# Refining a minibinder against a cupin domain-containing protein

Target, a cupin domain-containing protein: MLVKKSDSIKIENSKDCTVHEYPYPSELFSFATAHINGRYPDKGRVTNLNCEETYYVISGFGTVHSEFGEFKLEVGDLYFFKKGEIYWVEGSNLHIILVNAPKWSPEQHKEVE

Starting binder: SREEIEELIRQLEASIEELEAELVLYQRKWIAAILEGGPDSEEAQAYREVLEFYYAMWRAARRMLRDARDELAAQ

Computed backbone of the complex, before any changes:
Amino acid sequence: MLVKKSDSIKIENSKDCTVHEYPYPSELFSFATAHINGRYPDKGRVTNLNCEETYYVISGFGTVHSEFGEFKLEVGDLYFFKKGEIYWVEGSNLHIILVNAPKWSPEQHKEVE
Amino acid sequence: SREEIEELIRQLEASIEELEAELVLYQRKWIAAILEGGPDSEEAQAYREVLEFYYAMWRAARRMLRDARDELAAQ
């Protein structure tokens, strides 16, 4: 099954963060892309309670500000978020692939101070 | 007033819970429509538009909740 970018759901988390979520017919994982040019989230921090998440860097630069430390992101790098890991991200034209396992859902995604 | 902000917070929390349930439901409908008729089918496109609408409402409600909590904490 081919899924075009035009078939994805565009989610504008803020002016600094746009996500394209691609439809996937399974509960095993979800796939998205994101563009971060500024801060995500725009205030505070976030976490995923029920899924793991990876960032793979397609282009640009960024920094993950995790509860476990600060991690600079460059092209080809992968950051692995554990379930419940609290973080925020800054990016300079950061383009990433997002994979969540199991499939991401909104009710498990929380904003934290 | 503090009581007014606390009531708004409770209302937003309830609204967010409802929006999250709708997002889960329509995401399943969207995936089912894709499996039946492909991503370009009329049904799949209709559910995608509904999802985009509900995601926008969910984001707005969460921003309003955060702003209300910040205002309460500043009192």

All structures here, and every gain, loss or tie, are computed rather than measured.

## Round 1

Does Q27H+Y55F damage the starting binder's interface with the target?

Prediction: No, binding likely holds, and the start remains the running best. In the binder's first helix, His27 keeps the glutamine's hydrogen bond to target Glu21 and also bonds to Lys103. In its second helix, Phe55 loses target Ile9 but still lies against Ile11 and Trp104.

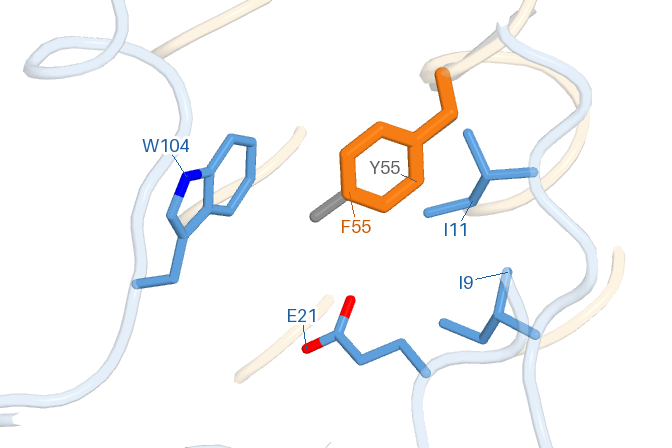
Binder change Y55F, with the old side chain gray, the new one orange, and target Ile9, Ile11, Glu21 and Trp104 blue. The close-ups each come from a single predicted structure, whose polar contacts are dashed; the text counts only contacts that most of the models share.

## Round 2

If we introduce L23M+R59L, does binding go down?

Prediction: No, it holds steady, and the pair is not kept. Binder Met23 rests on target Pro106 as leucine did. Binder Leu59 cannot make arginine's hydrogen bond to the target's Asn13 backbone, which suggests that bond is dispensable.

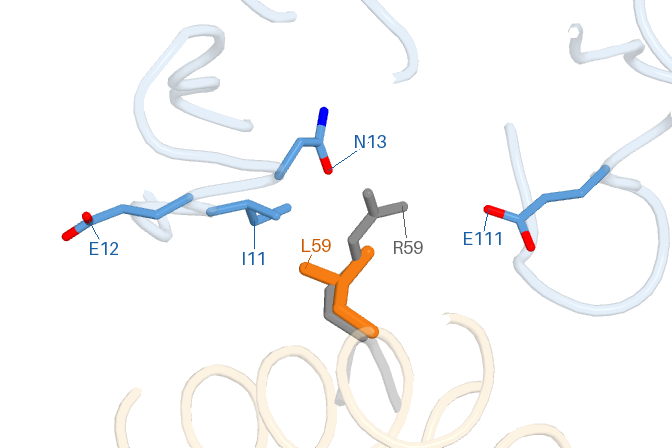
R59L beside target Ile11, Glu12 and Asn13.

## Round 3

What is the expected effect of R48K+W58F on binding?

Prediction: Little effect is expected, so the running best stands. Binder Lys48 hydrogen-bonds to the backbone of target Ser6 and Ser8, which arginine only grazed. The binder's smaller Phe58 ring gives up tryptophan's packing against target Trp104 and Pro106. Gain and loss may cancel.

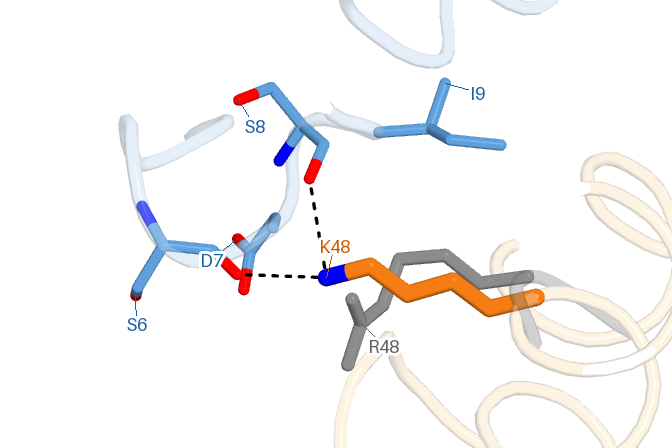
R48K beside target Ser6, Asp7, Ser8 and Ile9.

## Round 4

Does I34F+W58M lose or gain affinity relative to the running best?

Prediction: It loses modelled affinity and is set aside. Binder Ile34 sat against target Met1 and Pro23, and binder Trp58 against target Trp104 and Pro106. Both replacements are hydrophobic, so shape may be the problem, but the variant cannot be placed reliably enough to tell.

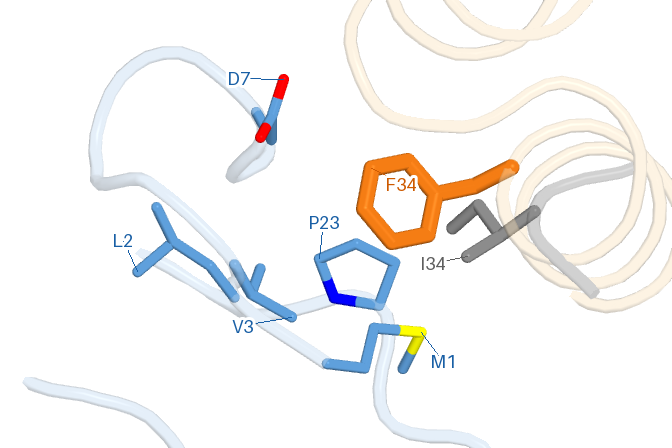
I34F beside target Met1, Asp7 and Pro23.

## Round 5

Does Y55R+R59T harm the interface?

Prediction: No, binding likely holds, though neither change is adopted. Binder Arg55 still touches target Ile11 and Trp104 and forms a salt bridge with Glu21, which loses its bond to binder Gln27. Binder Thr59 contacts target Asn13 without the former hydrogen bond. Arginine's long, flat-tipped side chain may partly stand in for the ring.

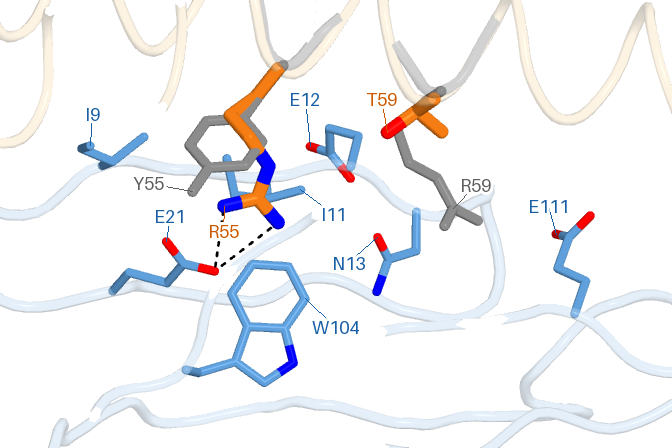
Y55R+R59T beside target Ile11, Asn13, Glu21 and Trp104.

## Round 6

With E52M+R66Y, does binding go down?

Prediction: Yes, computed binding drops, and the pair is discarded. In the binder's second helix, Glu52 leaned on target Ile9 and Arg66 paired with target Asp42. Tyrosine cannot keep that salt bridge, but with two changes and no trustworthy bound structure, the cause stays open.

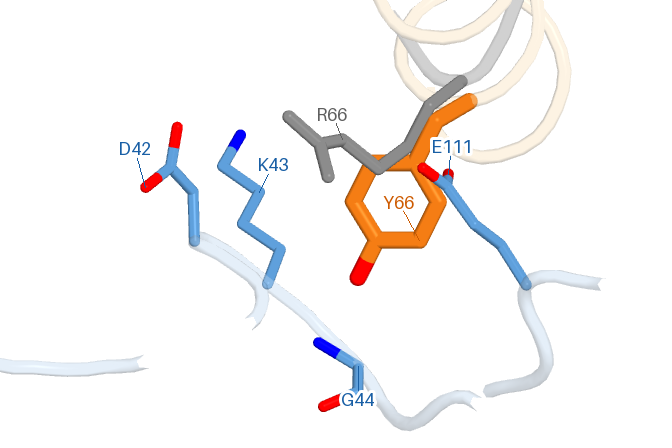
R66Y beside target Asp42, Lys43 and Glu111.

## Round 7

How is Q27M+R63G expected to affect binding?

Prediction: It is expected to diminish binding, so the running best stays. The changes remove binder Gln27's hydrogen bond to target Glu21 and binder Arg63's salt bridge to target Asp42. Glycine may also loosen the second helix. How the variant would sit is uncertain.

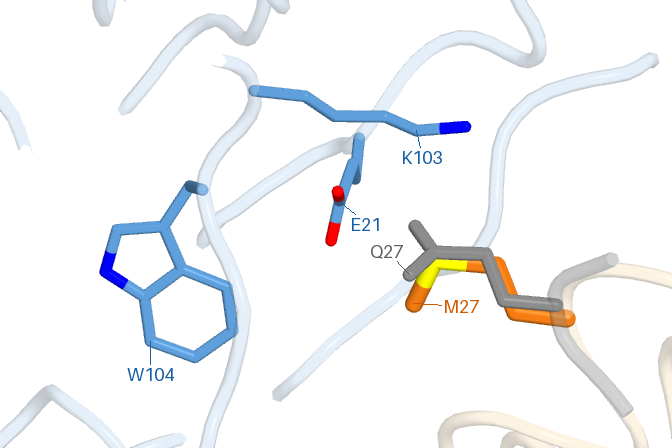
Q27M beside target Glu21, Lys103 and Trp104.

## Round 8

Does I31V+E52Q lose or gain affinity?

Prediction: It gains modelled affinity and becomes the running best. Binder Val31 meets target Pro23 and Pro25, where isoleucine met Tyr24 and Pro25. Binder Gln52 stays on target Ile9, and binder Arg28 gains a salt bridge to target Glu27. A smaller side chain may suit the proline-rich loop, or a neutral one may suit hydrophobic Ile9; neither is tested alone.

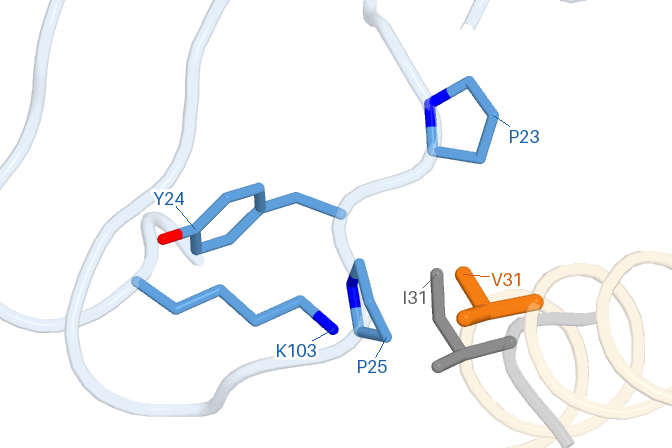
I31V beside target Pro23, Tyr24 and Pro25.

## Round 9

Does I34E damage the interface?

Prediction: Yes, binding likely suffers badly, and binder Ile34 stays. Isoleucine covered target Pro23, whereas the glutamate variant finds no dependable placement. A plausible reason is that its negative charge sits poorly against the proline ring and repels nearby target Asp7.

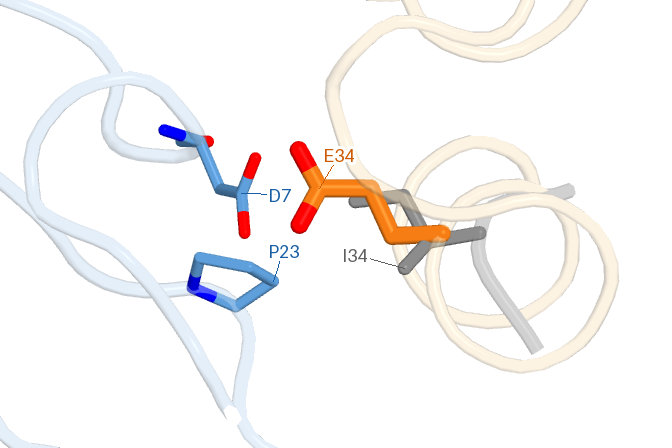
I34E, laid onto the earlier design's pose, beside target Asp7 and Pro23.

## Round 10

If we introduce W30Y+R48K, does binding go down?

Prediction: No, computed binding goes up, making this the running best. Binder Tyr30 keeps tryptophan's contacts with target Ile9 and Pro23 and adds a hydrogen bond to the Asp7 backbone. Binder Lys48 bonds to the backbone of target Ser6 instead of Ser8 and lies along Ile9. Binder Gln52 also reaches the backbone of target Lys10. Together, the changes seem to grip this stretch better.

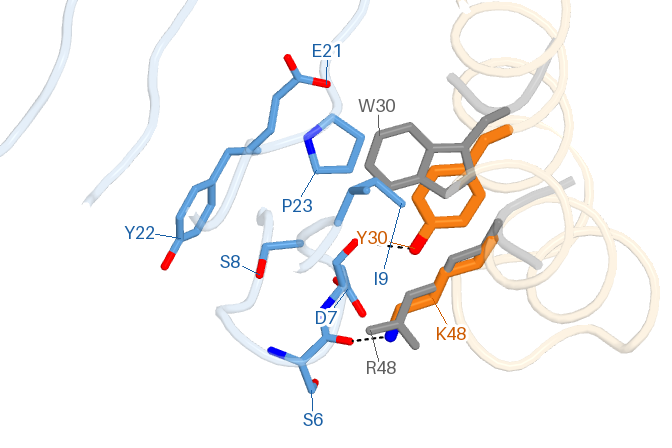
W30Y+R48K beside target Ser6, Asp7, Ile9 and Pro23.

## Round 11

What effect should we expect from K48P?

Prediction: It is expected to diminish binding sharply and is rejected. Binder Pro48 makes no lasting target contact, giving up lysine's hold on target Ser6 and Ile9. Proline also lacks a backbone hydrogen-bond donor and may distort the second helix.

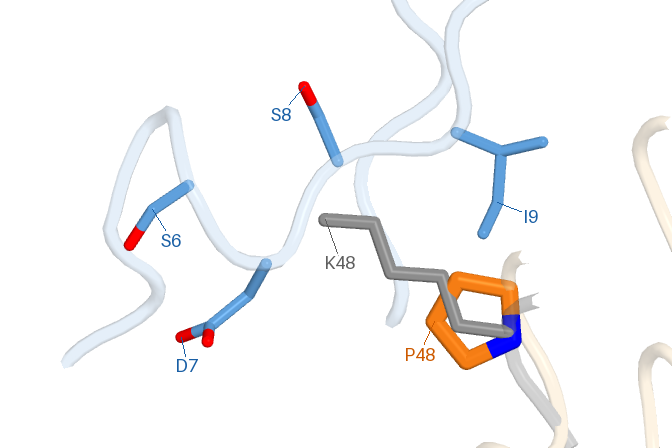
K48P beside target Ser6, Asp7, Ser8 and Ile9.

## Round 12

Does K48I+Y55A lose or gain affinity against the running best?

Prediction: It loses a great deal of modelled affinity and is dropped. Binder Ile48 still touches target Ile9 but cannot bond to Ser6. Binder Ala55 loses tyrosine's packing against target Ile9 and Ile11 and its hydrogen bond to Glu21. Binder Gln52 lets go too, so the loss may reflect a general loosening along this target strand.

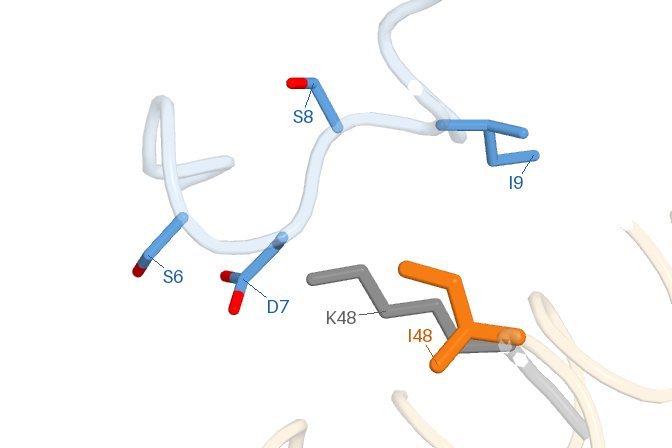
K48I beside target Ser6, Asp7, Ser8 and Ile9.

## Round 13

Does Q52D+R66T harm the interface?

Prediction: Yes, binding likely suffers severely, and the running best is unchanged. Binder Gln52 engaged target Ile9 and the Lys10 backbone, while binder Arg66 engaged target Asp42 and Lys43. Both replacements are shorter and less suited to a helix, which may matter, but no reliable bound structure shows what happens.

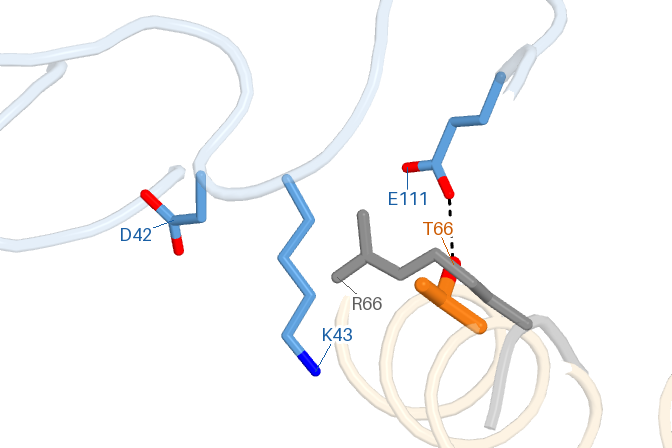
R66T beside target Asp42, Lys43 and Glu111.

## Round 14

With E20A+V24A, does binding go down?

Prediction: Yes, computed binding drops, so neither change is kept. In the binder's first helix, Ala20 retains glutamate's contacts with target Pro106 and Glu107, but Ala24 only brushes the proline that valine pressed against. Thinner packing over this short target helix may explain the decline.

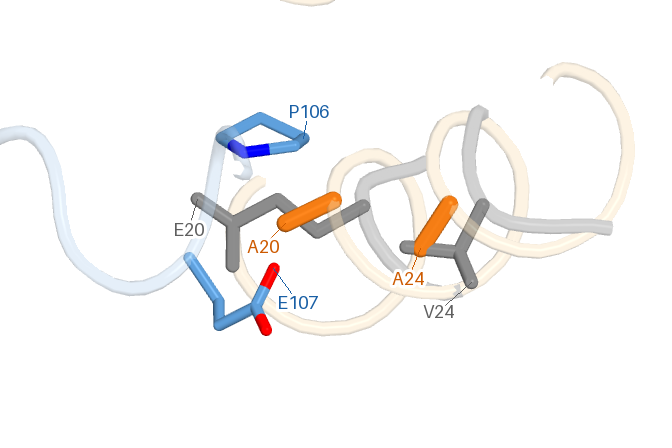
E20A+V24A beside target Pro106 and Glu107.

## Round 15

What is the expected effect of L23I?

Prediction: It is expected to enhance binding and joins the running best. Both binder side chains rest on target Pro106, so that contact alone does not explain the gain. Elsewhere, binder Gln27 switches its hydrogen bond from target Lys103 to Glu21, and binder Tyr55 settles against target Glu21 and Trp104. Isoleucine's different branching may subtly reseat the binder.

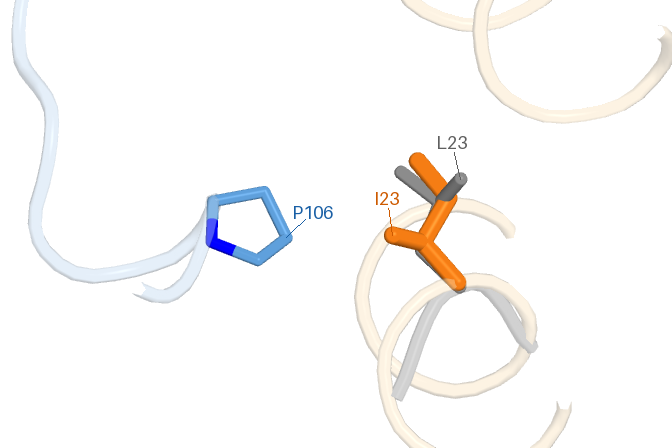
L23I beside target Pro106.

## Round 16

Does I23A+R66S lose or gain affinity?

Prediction: It loses modelled affinity and is set aside. Binder Ala23 hardly reaches target Pro106. Binder Ser66 hydrogen-bonds to target Lys43 but gives up the salt bridge to Asp42. Binder Arg63 takes over that bridge, so the lost proline packing may be the greater cost, though it is not isolated.

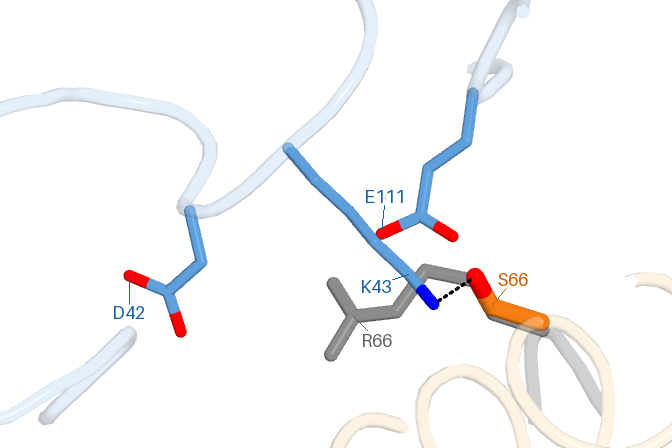
R66S beside target Asp42, Lys43 and Glu111.

## Round 17

Does R69K+D70E damage the interface?

Prediction: No, binding likely holds, and the running best stays. Near the end of the binder's second helix, position 69 has no stable target contact either way. Binder Glu70 pairs with target Lys43, whereas aspartate sat near the like charge of target Glu113. Such peripheral charge pairs may count for little.

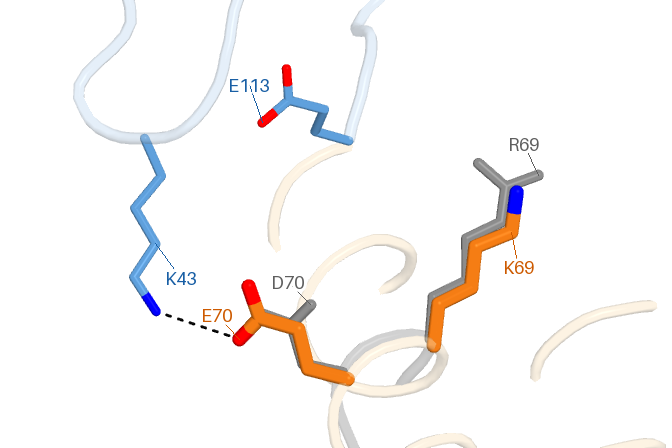
R69K+D70E with target Lys43 and Glu113.

## Round 18

If we introduce I34R+R66W, does binding go down?

Prediction: No, it holds steady, and the pair is not adopted. Binder Arg34 stays on target Met1, adds Val3, bonds to the Leu2 and Pro23 backbone, and pairs with Asp7. Binder Trp66 loses the bridge to target Asp42 but spreads over Lys43, Gly44 and Glu111 through Glu113. The contacts do not explain why this broader interface brings no predicted gain.

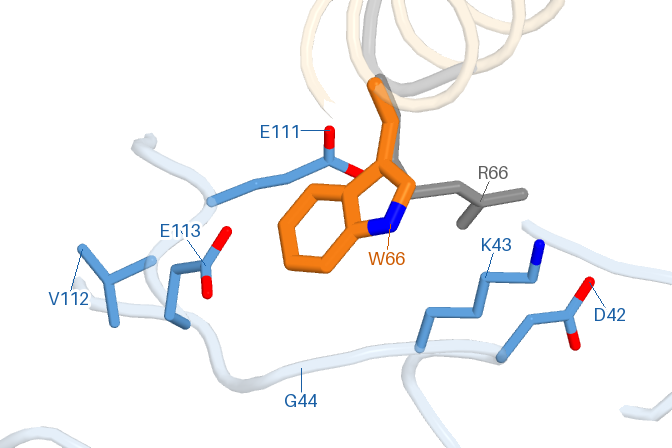
R66W beside target Asp42, Lys43, Gly44 and Glu111 through Glu113.

## The overall best design

The best design carries L23I+W30Y+I31V+R48K+E52Q. It is predicted to bind far better than the start, through a confidently modelled interface.

Final binder: SREEIEELIRQLEASIEELEAEIVLYQRKYVAAILEGGPDSEEAQAYKEVLQFYYAMWRAARRMLRDARDELAAQ

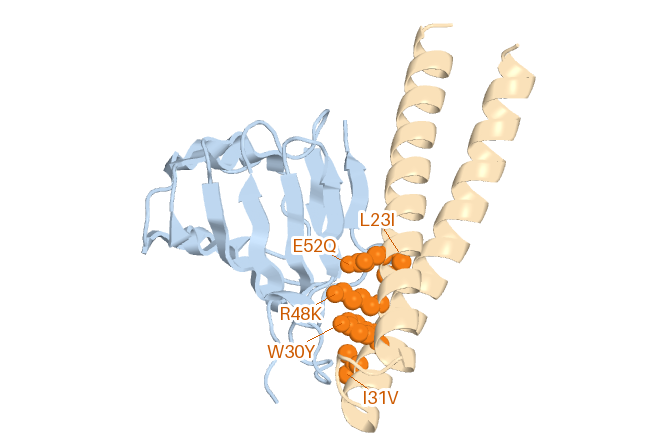
The final complex, with the target pale blue, the binder pale orange and side chains that differ from the start as orange spheres.

## What this target wants from a binder

The predictions favor side chains that cover target Ile9 while hydrogen-bonding to the nearby backbone, as binder Tyr30, Lys48 and Gln52 do. Binder position 55 appears to need a large side chain against target Ile11 and Trp104, with phenylalanine and arginine tolerated in paired changes.

On the target's prolines, they favor branched hydrophobic residues: binder Ile23 and Val24 on target Pro106, and binder Val31 and Ile34 on the loop from target Pro23 to Pro25. Binder position 34 also accepts arginine, at least alongside R66W. Binder positions 59, 69 and 70 seem forgiving, and binder Arg66's salt bridge appears replaceable.

The clearest things to avoid in the binder are glutamate at 34 and proline at 48, each a large predicted loss by itself. Shrinking positions 23, 24, 52, 55 or 66, or placing glycine at 63, also looks unfavorable, although that evidence comes only from paired changes.